# Mutating an antibody Fv against an SMI1/KNR4 family protein

The target was an SMI1/KNR4 family protein from Myxococcota.

Target sequence (residues unprefixed): MTSDTIELVERVRRRLSASESQCQIAGPVAEAAISAAEEALGCTFPPSYRTFLRTFGGIAIPHHLGVVHDFVGVAAEPEGANIGSDQVRSVTDVVHRTLRARTERKLAEHLVVVGIGAEQQEWFCLDVSQPLSNGEYPVLLFDTRDNALDQQFYDDFGQMLEEVMGFVADSLDQPLD

Starting Fv (heavy chain H: and light chain L:, each numbered sequentially): VH: QVQLQESGPGLVKPSETLSLTCTVSGFDVSGRSWHWVRQAPGKGLEWLGVIEDKLNPAYNTPFTSRLTISVDTSKNQFSLKLSSVTAADTAVYYCARELLKLLDHWGQGTLVTVSS VL: EIVLTQSPDFQSVTPKEKVTITCRASQSVGPMLHWYQQKPDQSPKLLIKHAARLVSGIPSRFSGSGSGTDFTLTINSLEAEDAATYYCQQYYELPWTFGQGTKLEIK

Backbone model:
């Protein structure tokens, strides 16, 4: 995940605030909480997702603006206590959401739920069984209506975040200045 | 891997009904929206319509009176019927899957010729 | 219905040239436009999604730009395999519509 992507997210947040809409950002996550989440899920998070956690922690945008409206991260404190508002908890529950999906929907153990789509109950999952040379994983699509897994939809988490936020920015305004 | 394959008669007589089936493998037909697109020889792409299982189809305006698109979940198929065909309906017919507003998988296409 | 008008209809080009194809929509479609490549006797292949986003596996010499009514597909340093017909397609509203196509041939 690049500094350009970070700036893009901040631009979208400012634009939504100006239009009476909101972009919720959970806040930066400490390394200890990231490591605890990795241990709980039995995997190592890719660099783009770790940077996302350290920078934003979790992001929600209005459900109609993008194909992914929740970018699911980790709570700022290690697991063991519920904290924060309902919206913040809904985008910082990567561990609980993934483990629940494995139990209730037979989600494969190499999949980690990091994105949620509004309109079709579609989950965007890291596939940690397919590491790339740069340490990134592809993002696959899981359809909760029939518990069906599609093939790769994004190259990695960083691309997913950049593409979704870029689309939102382009939809909200054409920058003139 | 999702695959789509069009099938049906390659020759149809004028005034009859053109009937095509798209067989879907690697994914449940009930899980997505499914499109028909055609291309007359040497011409551009023309969108015909879309269906999602259990919802009413939507058709391109010129075809609303002649076109029927339907889903058969038991065979994992969706179908096109175009009534009262003329030579202008001669085209390669494609089926395609919509995922998140993308036509991400297409059949290989089947040529249907309308001729006496 | 939203009409998409491409320009040019046809272009004969030399390898390594930069090629620009335009698509104009009859009303704003925001960024809700795709670009397709179609080679003879093949199905259309998605190149650019959402006006400017390169589809995974497509060479980086392809790029897209625009939002609203005016869109551009650019091929930087054309390759011989890029000889094809290119279509824009809007998905802002039904019926979905395609541009009339732009055919590129290599000299």
């Amino acid at each position: 995940m690049t500094s350009d992507t970070i700036e893009l997210v901040e631009r979208v947040r400012r634009r939504l605030s100006a239009s009476e809409s909101q972009c919720q950002i959970a806040g930066p996550v400490a390394e200890a909480a990231i490591s605890a989440a990795e241990e709980a899920l039995g995997c190592t998070f890719p660099p783009s997702y770790r940077t996302f956690l350290r920078t934003f922690g979790g992001i929600a945008i209005p459900h109609h603006l993008g194909v992914v409206h929740d970018f699911v991260g980790v709570a700022a404190e290690p697991e063991g206590a519920n904290i924060g508002s309902d919206q913040v908890r809904s985008v910082t529950d990567v561990v609980h959401r993934t483990l629940r999906a494995r139990t209730e929907r037979k989600l494969a153990e190499h999949l980690v739920v990091v994105g949620i789509g509004a309109e079709q109950q579609e989950w965007f999952c890291l596939d940690v069984s397919q590491p790339l040379s740069n340490g990134e994983y592809p993002v696959l699509l899981f359809d909760t209506r029939d518990n069906a897994l599609d093939q790769q939809f994004y190259d990695d988490f960083g691309q997913m975040l950049e593409e979704v936020m870029g689309f939102v920015a382009d939809s909200l305004d054409q920058p003139l200045d | 891997q999702v695959q789509l394959q069009e099938s049906g008669p390659g020759l149809v007589k004028p005034s009859e009904t053109l009937s095509l089936t798209c067989t879907v493998s690697g994914f449940d037909v009930s899980g997505r929206s499914w499109h028909w697109v055609r291309q007359a020889p040497g011409k551009g792409l023309e969108w015909l319509g879309v269906i999602e299982d259990k919802l009413n189809p939507a058709y391109n305006t010129p075809f609303t009176s002649r076109l029927t698109i339907s889903v058969d979940t038991s065979k994992n198929q969706f179908s096109l019927k175009l009534s009262s065909v003329t030579a202008a309906d001669t085209a390669v017919y494609y089926c395609a899957r919509e995922l998140l507003k993308l036509l991400d998988h297409w059949g290989q296409g089947t040529l249907v010729t309308v001729s006496s | 219905e939203i009409v998409l008008t491409q320009s040019p209809d046809f272009q004969s080009v030399t390898p390594k040239e930069k090629v620009t194809i335009t698509c104009r929509a009859s009303q704003s479609v925001g960024p809700m436009l795709h670009w397709y490549q179609q080679k003879p006797d093949q199905s259309p292949k998605l190149l650019i999604k959402h006006a400017a986003r390169l589809v995974s596996g497509i060479p980086s010499r392809f790029s897209g730009s625009g939002s609203g009514t005016d869109f551009t597909l650019t091929i930087n340093s054309l390759e011989a395999e890029d000889a094809a017909t290119y279509y824009c397609q809007q998905y802002y509203e039904l019926p979905w519509t395609f541009g009339q196509g732009t055919k590129l041939e290599i000299k």

Every structure and effect described here was computed by prediction, and none was measured.

## Round 1: L:P31W

L:P31 in CDR-L1 rested against F167, D170 and S171 on a target helix. With L:P31W, predicted binding was far weaker than for the starting design, which remained the template, meaning the best design so far. No reliable pose emerged, but the bulky indole probably did not fit against the helix.

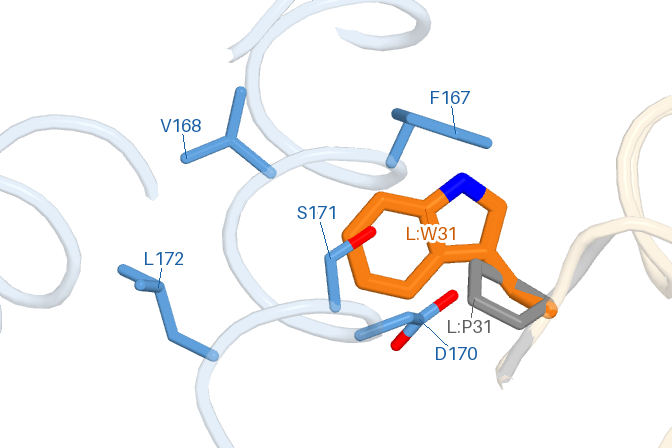
L:P31W overlaid on the template's pose near F167, D170 and S171, with the old side chain gray, the new one orange and target residues blue. Only one of the repeated predictions is pictured each time, with dashes for its possible hydrogen bonds; the discussion ignores those that don't recur across predictions.

## Round 2: L:P31L

The same helix-facing proline became leucine. Carrying L:P31L, the binder was predicted to be severely impaired, and it could not be placed with confidence. Both substitutions suggested that this site needed proline's compact shape or its backbone restraint.

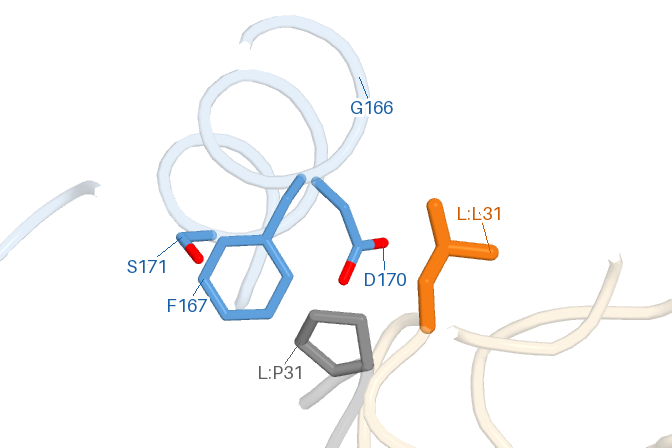
L:P31L beside target residues F167, D170 and S171.

## Round 3: H:R32I + H:L102I

H:R32 in CDR-H1 formed salt bridges with E122, D143 and D150, while H:L102 in CDR-H3 lay against F153. Once both became isoleucine, the complex was predicted to form far less readily. The pose was uncertain. Removing a positive charge from an acidic patch was a plausible cause, although the two mutations were not separated.

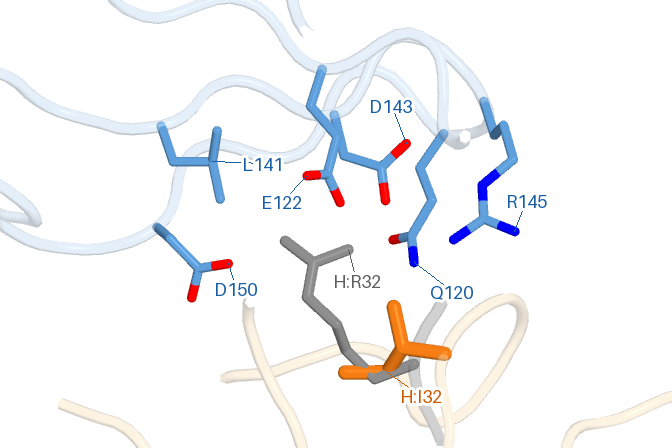
H:R32I overlaid on the template's pose near E122, D143 and D150.

## Round 4: H:A58Y + H:L99I

H:A58 in CDR-H2 had no lasting target contact, and H:L99 in CDR-H3 covered the strand residues L141 and F153. As a result of these mutations, predicted affinity was essentially neither gained nor lost, and the template was kept. H:Y58 stayed unengaged, while H:I99 retained only L141. The salt bridge to R145 passed from H:E52 to H:D53.

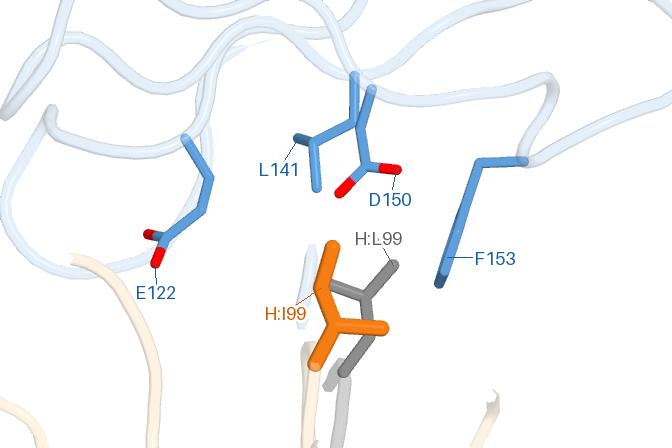
H:L99I with target residues L141 and F153.

## Round 5: H:L99F + L:L54M

H:L99, over L141 and F153, was mutated alongside L:L54, a CDR-L2 residue without a stable target partner. The pair yielded a binder expected to grip far less firmly, with no dependable pose. Since isoleucine had been tolerated at H:99, the larger aromatic ring may have crowded the site, though L:L54M could also have contributed.

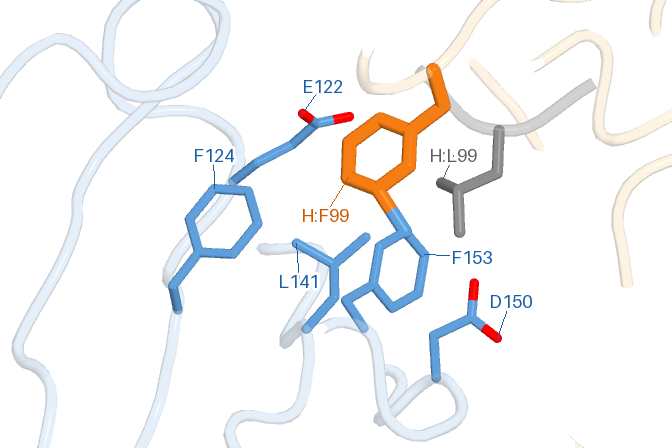
H:L99F among target residues F124, L141 and F153.

## Round 6: H:D28S

H:D28 in CDR-H1 sat close to another negative charge, D146 on a target loop. With H:D28S, predicted binding improved, and this variant became the template. Serine only grazed D146, so the benefit probably came from relieving repulsion.

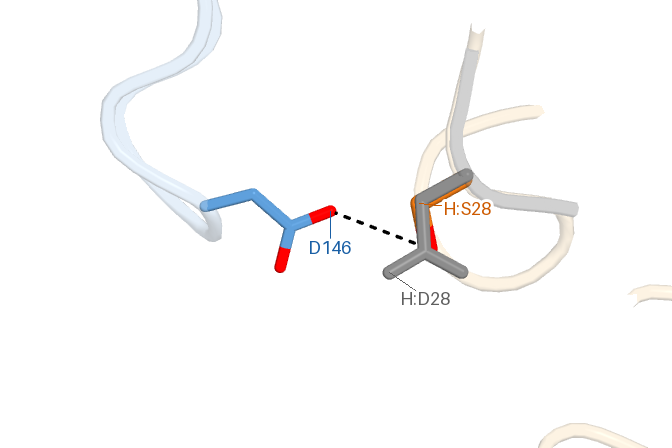
H:D28S next to target residue D146.

## Round 7: H:H105S + L:R53Y

H:H105 in CDR-H3 hydrogen-bonded to Q151, and L:R53 in CDR-L2 leaned on the helix at E163. Carrying both mutations, the binder improved in predicted binding and became the template.

H:S105 let go of Q151, while L:Y53 covered E163 and G166. Elsewhere, H:F27 reached D143, and H:K101 and L:H50 reached V67. Glycine leaves a flat patch on a helix that can suit an aromatic ring, which made tyrosine a plausible contributor, though it was not tested alone.

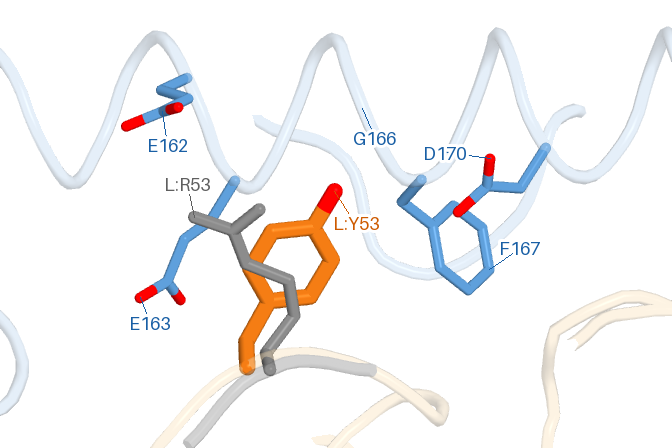
L:R53Y with target residues E163, G166 and D170.

## Round 8: H:G31Y + H:L100R

H:G31 in CDR-H1 made a backbone hydrogen bond to R145, and H:L100 in CDR-H3 nestled among E122, F124 and F153. Upon their mutation, the modelled complex formed less readily, so the template stood.

H:Y31 lay against R145 and D146 without the hydrogen bond. H:R100 made a salt bridge with E122, bonded to the V67 backbone and touched V67 and F153, but the contacts gained elsewhere in round 7 disappeared. The new polar bonds may not have repaid the cost of burying a charge or replacing a flexible glycine.

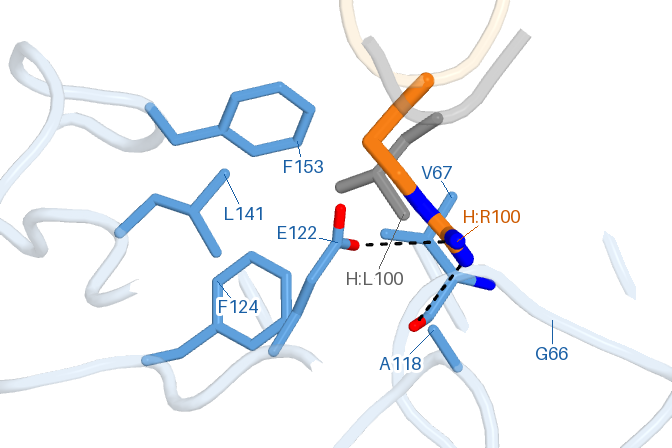
H:L100R among target residues V67, E122, F124 and F153.

## Round 9: H:A58H + H:S105H

Neither H:A58 nor H:S105 held a steady contact, and the second mutation restored the starting histidine. Together they yielded a binder predicted to grip more firmly, which became the template.

H:H58 stayed unengaged and H:H105 only brushed Q151. In CDR-H1, however, H:F27 met D146, H:S28 made a backbone hydrogen bond to it, and H:R32 settled against R145 while losing its E122 salt bridge. The mutated residues' own contacts did not explain the gain, which may have been indirect.

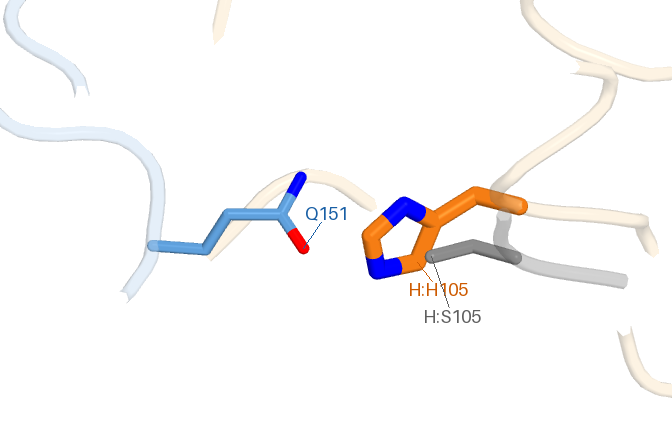
H:S105H near target residue Q151.

## Round 10: L:Y53R + L:Y91S

L:Y53 covered E163 and G166, while L:Y91 in CDR-L3 lightly touched V67 and F167. With both replaced, predicted binding weakened sharply relative to the template.

L:R53 touched Q159 and formed a salt bridge with E163, but left G166, and L:K49 lost its own bridge to E163. L:S91 made no lasting contact, and L:H50 lost V67. The arginine may have competed with L:K49, or the L:Y91 ring may have braced neighboring loops.

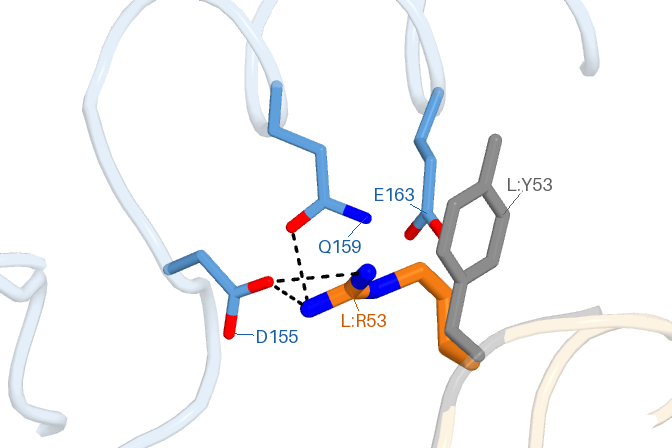
L:Y53R near Q159 and E163, with the template overlaid on the variant's pose.

## Round 11: L:S28H

L:S28 in CDR-L1 skimmed the loop residues Q174 and P175. Carrying L:S28H, the binder was about unchanged in predicted binding, and the mutation was not kept. Histidine found no stable partner, suggesting that this rim position contributed little.

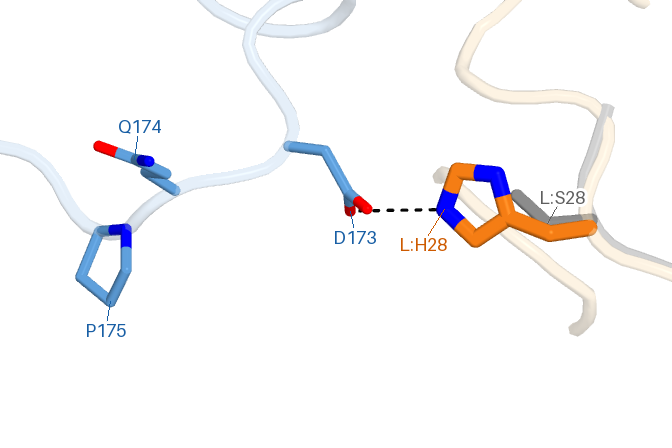
L:S28H near target residues Q174 and P175.

## Round 12: H:L100P + L:Y92F

H:L100 contacted V67, E122, F124 and F153, and L:Y92 in CDR-L3 rested on the target's L176. Upon this double mutation, the complex was predicted to form far less readily than with the template.

H:P100 lost F124, L:F92 disengaged from L176, and CDR-H1 gave up contacts with R145 and D146. Proline's shorter reach and constrained backbone probably suited CDR-H3 poorly, although its share of the loss remained unknown.

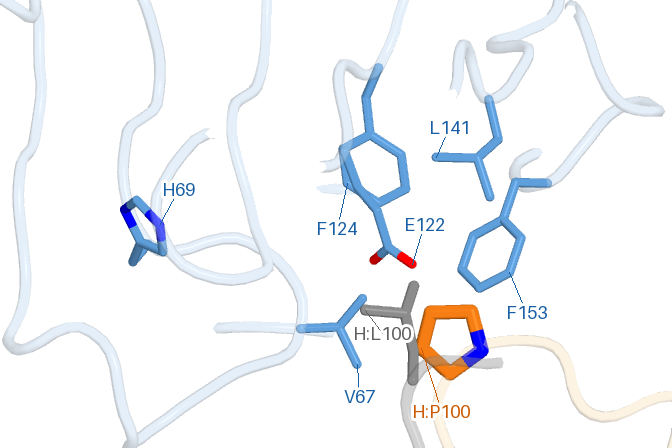
H:L100P among target residues V67, E122, F124 and F153.

## Round 13: L:Y53K + L:Y92L

These mutations replaced the tyrosine on E163 and G166 and the tyrosine on L176. As a result, much predicted affinity was lost, and the template stayed.

L:K53 touched E163 but not G166, whereas L:L92 still reached L176. Heavy-chain contacts also shifted, with new salt bridges to R145 and D150 but less contact with D146. A flexible lysine was probably a poor substitute for a flat ring, even beside acidic residues.

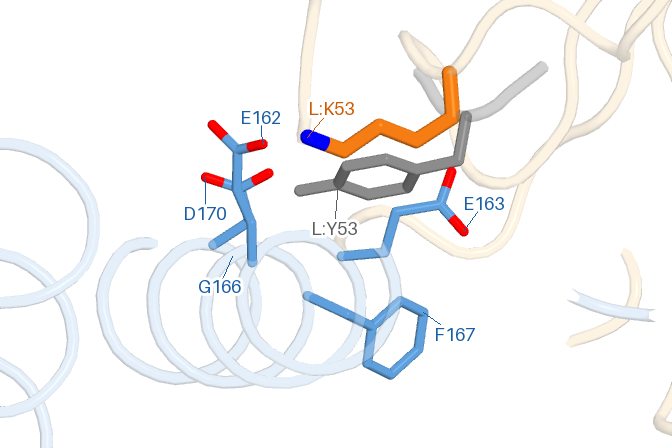
L:Y53K with target residues E163, G166 and D170.

## Round 14: H:R97S + L:Y92A

H:R97 in CDR-H3 formed a salt bridge with D150, and L:Y92 lay on L176. Shortening both yielded a binder expected to grip less firmly than the template. H:S97 no longer reached D150, and L:A92 scarcely met L176. Either the missing charge pair or the reduced hydrophobic contact could have been responsible.

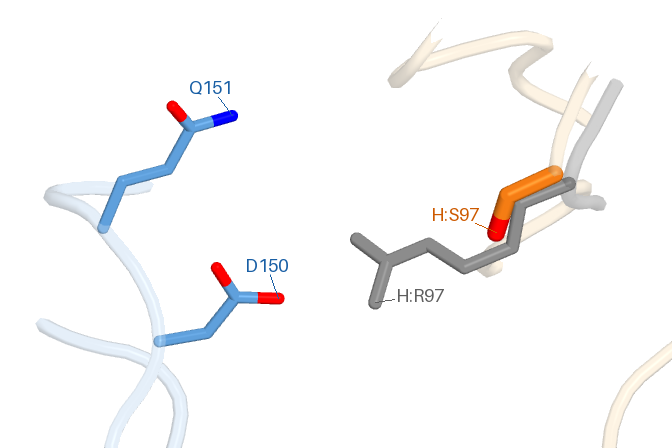
H:R97S near target residues D150 and Q151.

## Round 15: H:R97A + H:L100G

H:R97 paired with D150, while H:L100 filled the patch formed by V67, E122, F124 and F153. With both mutated, predicted binding fell far below the template's. The Fv adopted a different pose, in which H:A97 had no steady partner and H:G100 only grazed A118. Removing a charged anchor and a hydrophobic one together probably left too little to orient CDR-H3.

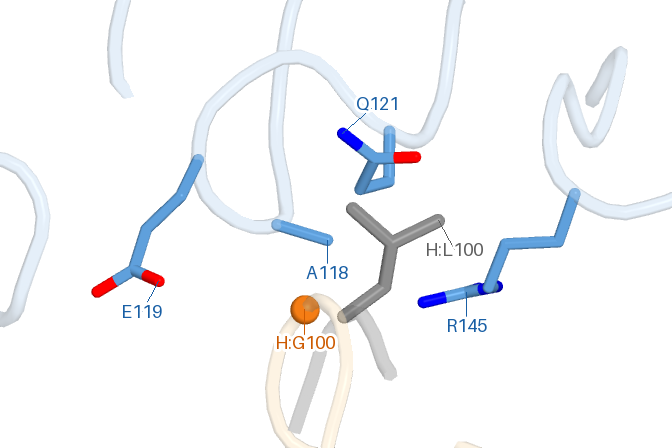
H:L100G near A118, with the template overlaid on the variant's pose.

## Round 16: L:Y92L

L:Y92, the partner of L176, was now mutated alone. Carrying L:Y92L, the binder was about unchanged in predicted binding, and the template was retained. Leucine preserved the L176 contact, so an aromatic ring seemed unnecessary here. This pointed to L:Y53K as the likely source of the loss in round 13.

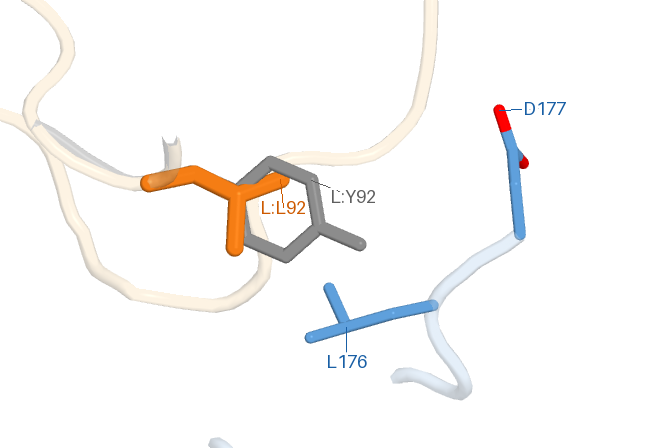
L:Y92L beside target residues L176 and D177.

## The best design and what the target favored

The round 9 variant ranked highest, with predicted binding far better than that of the starting Fv. It differed from the start by H:D28S + H:A58H + L:R53Y.

Final Fv: VH: QVQLQESGPGLVKPSETLSLTCTVSGFSVSGRSWHWVRQAPGKGLEWLGVIEDKLNPHYNTPFTSRLTISVDTSKNQFSLKLSSVTAADTAVYYCARELLKLLDHWGQGTLVTVSS VL: EIVLTQSPDFQSVTPKEKVTITCRASQSVGPMLHWYQQKPDQSPKLLIKHAAYLVSGIPSRFSGSGSGTDFTLTINSLEAEDAATYYCQQYYELPWTFGQGTKLEIK

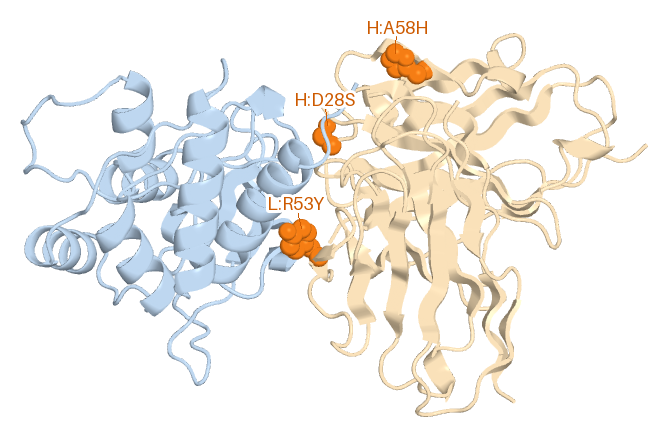
The whole final complex, with the target pale blue, the binder pale orange and side chains that differ from the start as orange spheres.

On the target's strands, the predictions favored medium-sized aliphatic side chains, with H:L99, H:L100 and H:L102 gathered around F153. They also favored positive charge beside this hydrophobic patch, where H:R32 paired with D143 and D146, and H:R97 with D150. Next to D146, a neutral serine at H:28 was preferred to aspartate. Histidine at H:58 came with a gain, but its role remained unexplained.

Along the helix, the predictions favored compact L:P31, supported by L:M32 and L:H50 on F167, and an aromatic L:Y53 over E163 and G166, with L:K49 supplying the salt bridge. At L:92, either tyrosine or leucine served to cover L176.

The clearest things to avoid were bulky side chains at L:31, negative charge at H:28 and a basic residue in place of L:Y53. On the less certain evidence of paired mutations, the predictions also disfavored removing H:R32 or H:R97, placing phenylalanine at H:99, and putting arginine, proline or glycine at H:100.